The starting design is a 67-residue minibinder against an AMIN-like domain-containing protein from Gammaproteobacteria, and it meets the target with two helices and an N-terminal loop. Every pose and outcome here comes from structure prediction, so real binding may differ.

Target sequence: MARTRLRTAALAVIVPSALAGCAPGADNEPDHSPQAQAVQSAQAPAWTAGIVDRPQPDAPAATLVAVRTGSHDGFDRTVFEFGERLPGYHVEYIDSPVRKCGSGQVTQMAGDGWLEVRMSPAKTHTREGQSTIAERERTPDLPVLSELELTCDFEGVVTWVFGVESPNRYQVRELSSPPRLVIDIKH

Starting binder: DEKIPEKDRQVLFLWMYLAFKRKAKEGGIEKAVESSKKHIDKITSNPESKEKFLKKLEEIKEEVEKQ

The two are predicted to dock like this:
Amino acid sequence: MARTRLRTAALAVIVPSALAGCAPGADNEPDHSPQAQAVQSAQAPAWTAGIVDRPQPDAPAATLVAVRTGSHDGFDRTVFEFGERLPGYHVEYIDSPVRKCGSGQVTQMAGDGWLEVRMSPAKTHTREGQSTIAERERTPDLPVLSELELTCDFEGVVTWVFGVESPNRYQVRELSSPPRLVIDIKH
Amino acid sequence: DEKIPEKDRQVLFLWMYLAFKRKAKEGGIEKAVESSKKHIDKITSNPESKEKFLKKLEEIKEEVEKQ
């Protein structure tokens, strides 16, 4: 019973960081960040088709600063990167039609299933009203993840919906340095 | 090749039903069946799980055909 044989093999996984800093027009670069890999080996949650809920009602609003996607062996990954802290979140498959918050306006999205990622308290702009994210909609066209769209940025709620080719099971994990919420959808 | 737990399978049955109804309305029953079979292949490669999803698909098809 030797716990001291802790997976020091993690040393071999750190090397390939920082490669394609500017991807040449491809959205599907694998996530090879040393921090993400190290945390991933320590925090492997279960695959689920159900609800994942972790509220943080007393936290200050977290600013979403980047959204990245990529296909990996066995899953499609989306990373929501935040400035200082993670928000609370609620993740579940929703029925069509997909609607924007506030107005309730229907938005057409690709896919045959829709995974809603609701993050709160959160925002996508600075105090001055400047957007902190590059795109409100993307079509990475990965094996399962076809489209993702910002459907809410209102009153401290930031919601993204993933249009998927089939409603496969997913995982949610939290990473630090920087704070990231990671959604993996199983192939 | 993991087995899908029963609670996740029941959720996936619901989503398969909703997708089937939508596809049947858009392009007919035959296209909905074809689409559902592709979803089942993506959801699982486990033969036992696949059989359960295929059986459920037949039940859904019969139900929608009565409407």

The binder's opening loop lies against target Arg169, with Glu2 forming a salt bridge. Along the binder's first helix, Asp8, Val11 and Leu12 gather around target Ala49, while Trp15 rests on target Tyr93, Ile94, Asp95 and Pro167. Further along, Arg22 and Lys23 pair with target Asp112. From the second helix, His39 and Lys42 reach the target loop around Ser166. This design is the first baseline, and each candidate is built on and compared with the best design so far.

The first candidate changes isoleucine 4 to glutamine and lysine 23 to asparagine, and computed binding goes down sharply. Binder Ile4 lay against target Arg169, and Lys23 offered a positive charge to target Asp112. With both turned into neutral amides, the model finds no reliable pose. Either mutation could be responsible.

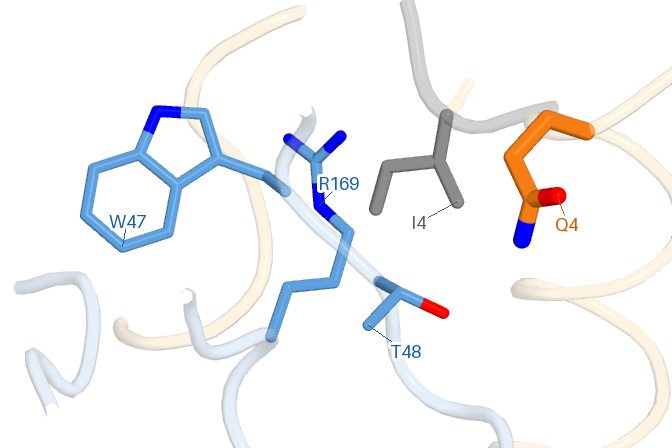
Isoleucine 4 to glutamine, overlaid on the baseline pose near target Trp47, Thr48 and Arg169, with the old side chain gray, the new one orange and the target blue. The close-ups each come from a single predicted structure, whose polar contacts are dashed; the text counts only contacts that most of the models share.

Changing isoleucine 4 to glycine together with alanine 19 to glycine gives a large predicted loss. Glycine leaves no side chain to meet target Arg169, and at position 19, which only grazed target Asp112, it may loosen the helix. The binder's placement becomes uncertain.

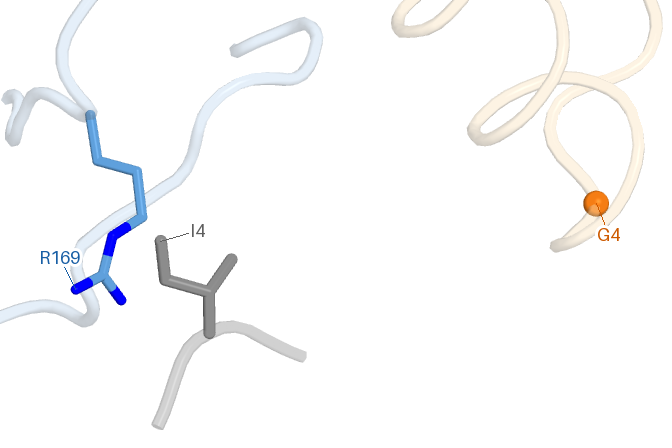
Isoleucine 4 to glycine beside target Arg169, overlaid on the baseline pose.

With tryptophan 15 to alanine and histidine 39 to asparagine, predicted affinity is much lower. The binder gives up its broad ring against target Tyr93 and Pro167, along with a histidine that hydrogen-bonded to target Asp112 and the Glu165 backbone. No convincing pose remains, and the two effects cannot be separated.

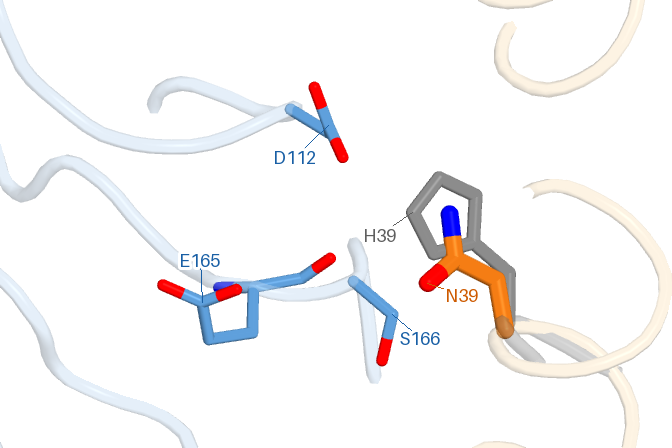
Histidine 39 to asparagine near target Asp112, Glu165 and Ser166, overlaid on the baseline pose.

Next come arginine 22 to isoleucine and lysine 23 to arginine, and computed binding drops steeply. Both original residues formed salt bridges with target Asp112, and Arg22 also leaned on target Trp114. Position 23 stays positive, but that is not enough to preserve a dependable pose.

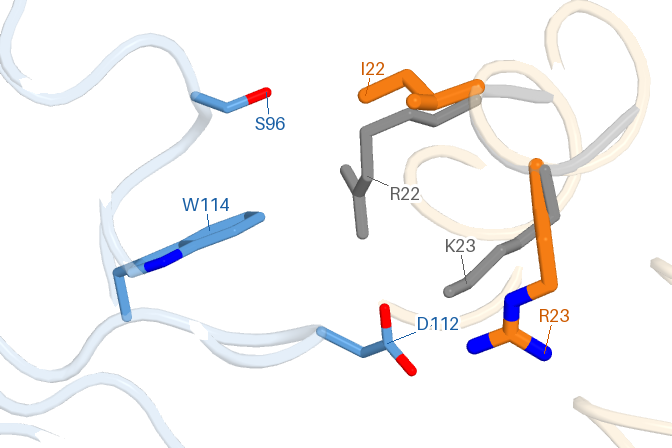
Arginine 22 to isoleucine and lysine 23 to arginine near target Ser96, Asp112 and Trp114, overlaid on the baseline pose.

Alanine 19 to serine, on its own, brings a predicted loss. The alanine hardly reached target Asp112, so contacts say little about why the pose becomes doubtful. Serine, like glycine, favors a helix less than alanine does, which may matter here.

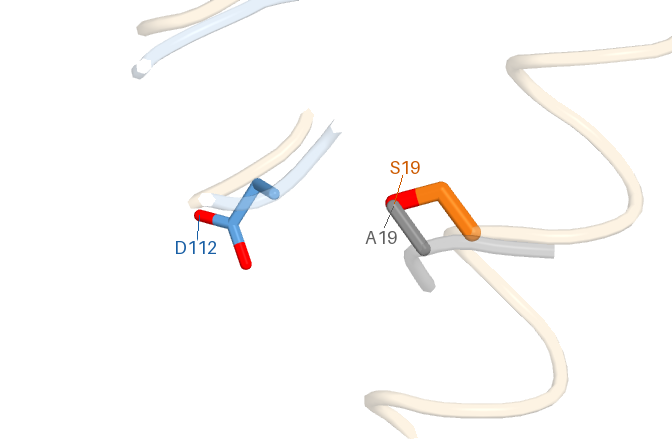
Alanine 19 to serine beside target Asp112.

When arginine 22 to methionine is the only mutation, predicted affinity is far lower. Methionine is long and flexible but cannot form a salt bridge with target Asp112, and the binder no longer docks with confidence. Since the isoleucine was also uncharged, the positive charge at this position probably matters.

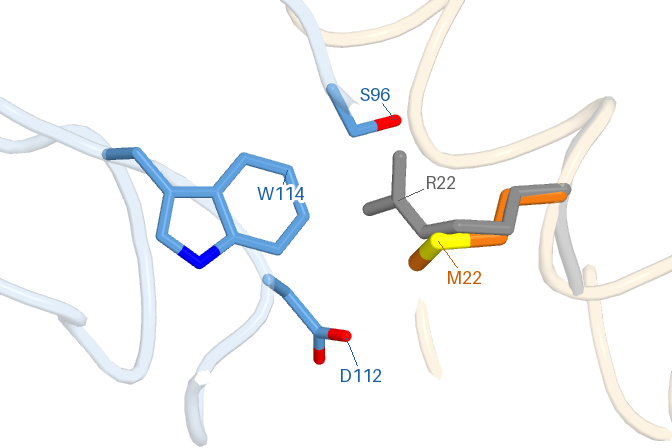
Arginine 22 to methionine near target Ser96, Asp112 and Trp114, overlaid on the baseline pose.

Leucine 14 to lysine produces a large predicted gain. Neither side chain holds a steady contact with the target. Elsewhere, binder Lys42 picks up target Glu165 and binder Leu18 draws back from target Asp95, but these small changes hardly explain the result. A positive charge may simply suit this acidic neighborhood. The candidate becomes the baseline.

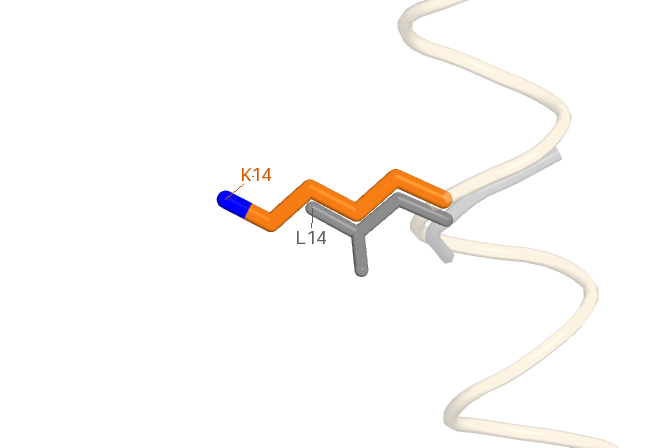
Leucine 14 to lysine, with no target residue close enough to show.

Pairing lysine 7 to glutamate with lysine 42 to leucine sends computed binding a long way down. Position 7 has no lasting contact either way. Binder Lys42 lay along target Glu165 and Ser166 and made a backbone hydrogen bond to Asn168, whereas leucine touches only Pro167. Binder Trp15 also slides from target Ile94 and Asp95 toward Asp112 and Gly113. Both mutations make the binder more negative, which may be unwelcome here.

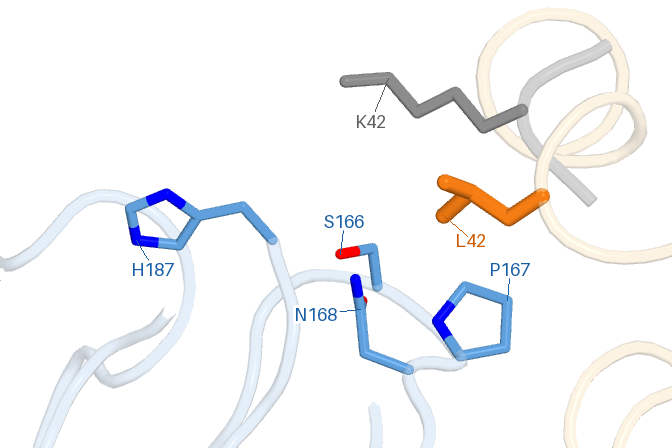
Lysine 42 to leucine near target Ser166, Pro167, Asn168 and His187, with the old binder overlaid on the new pose.

Lysine 7 to glutamate returns alongside tryptophan 15 to leucine, and predicted affinity is lower. The smaller leucine keeps target Tyr93 and Pro167 but no longer reaches Ile94 or Asp95. Lost coverage is a plausible cause, though Glu7, still making no steady contact, could contribute.

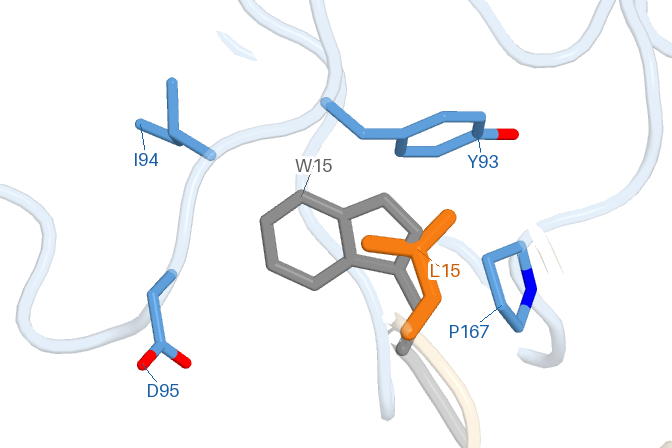
Tryptophan 15 to leucine among target Tyr93, Ile94, Asp95 and Pro167.

With leucine 12 to isoleucine and leucine 18 to arginine, computed binding goes up. Position 12 keeps target Ala49 but lets go of Pro167, which binder Ile43 now touches. Arg18 only brushes target Asp95, as the leucine did. Meanwhile binder Trp15 leaves the target's Tyr93 to Asp95 stretch for Asp112 and Gly113. The benefit may lie in this repacking, and neither mutation can claim it alone. Both enter the baseline.

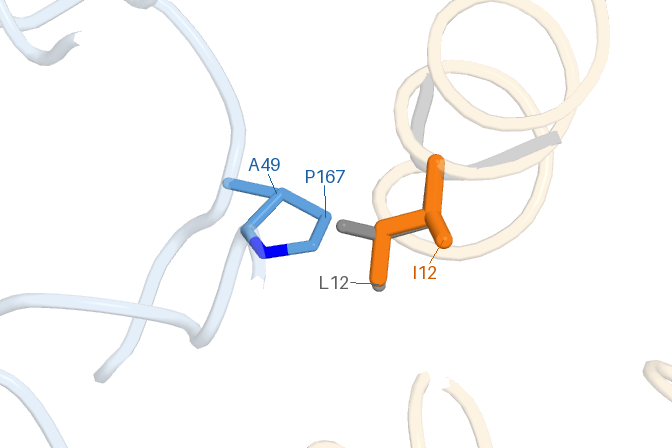
Leucine 12 to isoleucine near target Ala49 and Pro167.

Aspartate 8 to alanine plus arginine 18 to aspartate yields a predicted gain. Binder Asp8 was hydrogen-bonded to target Thr48 and the Ala49 backbone. Alanine instead sits against target Gly50, Asp18 has no steady partner, and the pose shifts. The binder's opening loop leaves target Arg169: Ile4 moves onto target Ala49, and Pro5 onto Ile51. Binder Lys7 now forms a salt bridge with target Glu92. Giving up hydrogen bonds may let the binder settle into a better fit, although the mutations are not tested separately. This pair is carried forward.

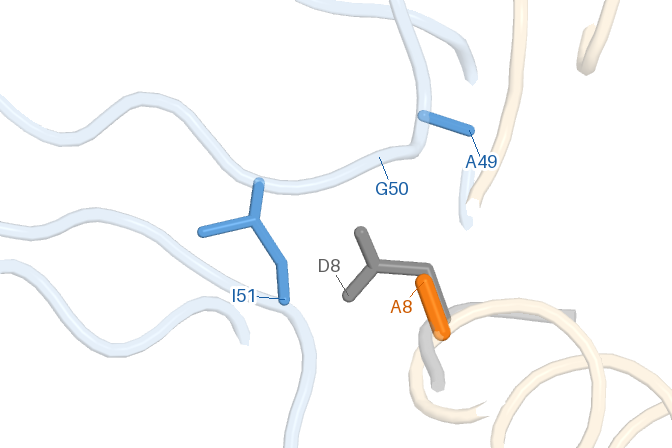
Aspartate 8 to alanine near target Ala49, Gly50 and Ile51, with the old binder overlaid on the new pose.

Aspartate 1 to glycine leaves predicted affinity essentially unchanged. The aspartate only skimmed target Trp47 and Thr48, and glycine makes no lasting contact, so this tip of the binder seems to contribute little. The baseline keeps Asp1.

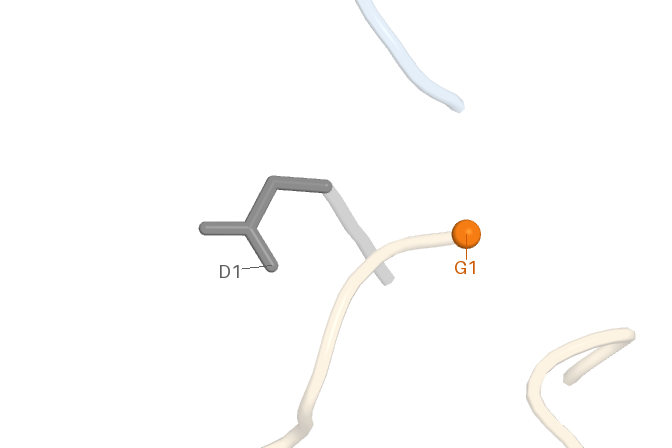
Aspartate 1 to glycine, with the old binder overlaid on the new pose and no target residue close enough to show.

For aspartate 1 to glutamine with valine 11 to isoleucine, the result is a predicted loss. Gln1 stays clear of the target. Ile11 keeps the valine's contacts with target Tyr93 and Ile94 and adds Asp95, but hydrogen bonds disappear between binder Trp15 and the target's Glu165 backbone, and between the binder's Lys42 backbone and target Arg169. Because position 1 tolerated glycine, the extra bulk at 11 is the likelier cause.

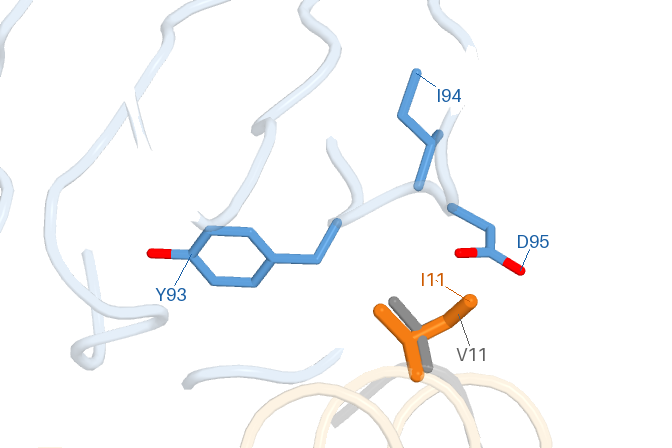
Valine 11 to isoleucine against target Tyr93, Ile94 and Asp95.

Tryptophan 15 to phenylalanine makes computed binding fall heavily. In this baseline, the tryptophan rests on target Asp112, Ser166 and Pro167 and hydrogen-bonds to the Glu165 backbone. Phenylalanine touches a wider patch, including target Tyr93 and Trp114, but has no ring NH to make that bond. Binder Pro5 and Ala8 also lose their contacts. Tryptophan's particular shape and hydrogen bond appear to matter more than the number of neighbors.

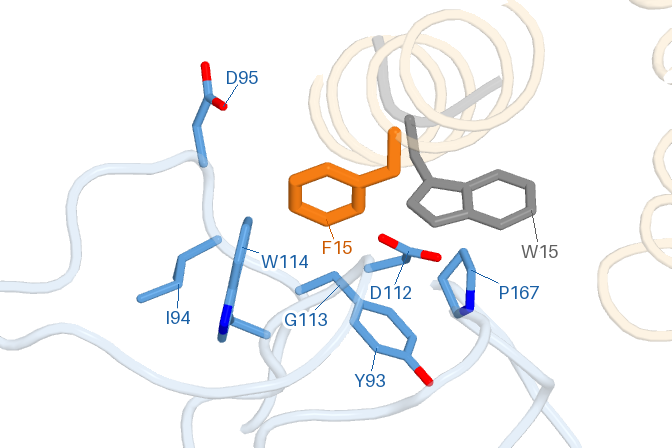
Tryptophan 15 to phenylalanine among target Tyr93, Ile94, Asp95, Asp112, Gly113, Trp114 and Pro167.

After tryptophan 15 to glutamine and lysine 42 to methionine, predicted affinity is lower. Met42 preserves the lysine's packing on target Asn168 and His187 and its backbone hydrogen bonds with Arg169, so suspicion falls on position 15. Glutamine can donate a hydrogen bond, but it reaches the backbone of target Ile94 instead of Glu165 and leaves Pro167. The salt bridge from binder Lys7 to target Glu92 also breaks.

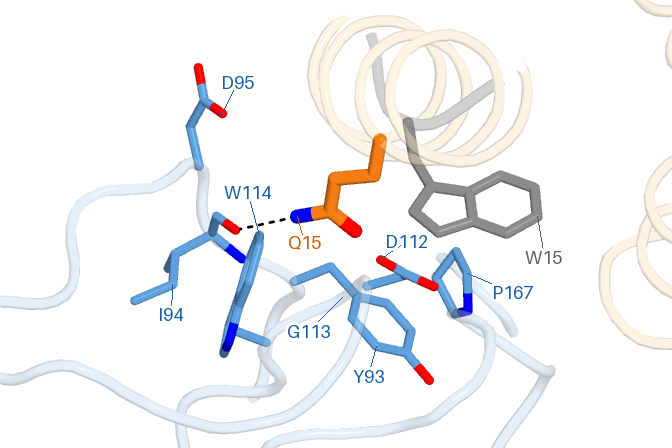
Tryptophan 15 to glutamine near target Tyr93, Ile94, Asp95, Asp112, Gly113, Trp114 and Pro167.

Alanine 8 to aspartate with histidine 39 to aspartate causes a large predicted loss. Asp8 regains its hydrogen bonds to target Thr48 and Ala49, and the pose shifts, undoing the contacts of binder Ile4, Pro5 and Lys7. Where His39 just grazed target Ser166, Asp39 sits close to target Asp112, and binder Asp18 ends up near target Asp95. Repulsion between these like charges probably adds to the cost.

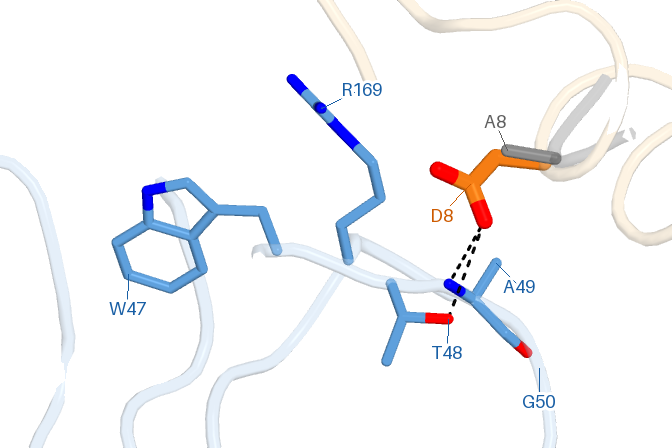
Alanine 8 to aspartate near target Trp47, Thr48, Ala49, Gly50 and Arg169, with the old binder overlaid on the new pose.

The best design overall carries aspartate 8 to alanine, leucine 12 to isoleucine, leucine 14 to lysine and leucine 18 to aspartate. Its predicted affinity is far higher than the starting design's, and its interface is modelled with confidence. In this pose binder Lys14 forms a salt bridge with target Asp95, and Ile12 touches target Pro167.

Final binder: DEKIPEKARQVIFKWMYDAFKRKAKEGGIEKAVESSKKHIDKITSNPESKEKFLKKLEEIKEEVEKQ

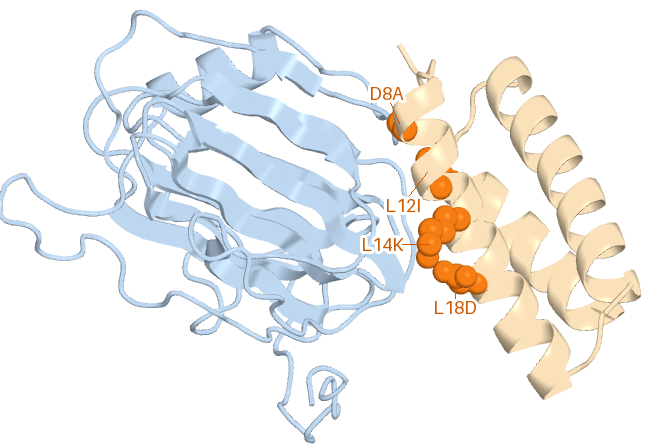
The final complex, with the target pale blue, the binder pale orange and side chains that differ from the start as orange spheres.

For this target, the predictions favor a binder with tryptophan at position 15, resting on target Pro167 and hydrogen-bonding to the Glu165 backbone. They favor positive side chains facing the target's acids: Lys7 at Glu92, Lys14 at Asp95 and Arg22 at Asp112. Compact nonpolar residues complete the fit, with binder Ile4, Pro5 and Ala8 along the target's Ala49 to Ile51 loop, Val11 on Tyr93 and Ile94, and Ile12 and Ile43 on Pro167. The binder's backbone at positions 41 and 42 hydrogen-bonds to target Arg169, and alanine remains the preferred residue at 19.

The predictions argue against replacing binder Trp15 or removing the charge at 22. With less certainty, since these mutations came in pairs, they also discourage extra bulk at 11, aspartate at 8, and acidic side chains at 7 or 39, which in the final pose would lie near the target's own negative charges.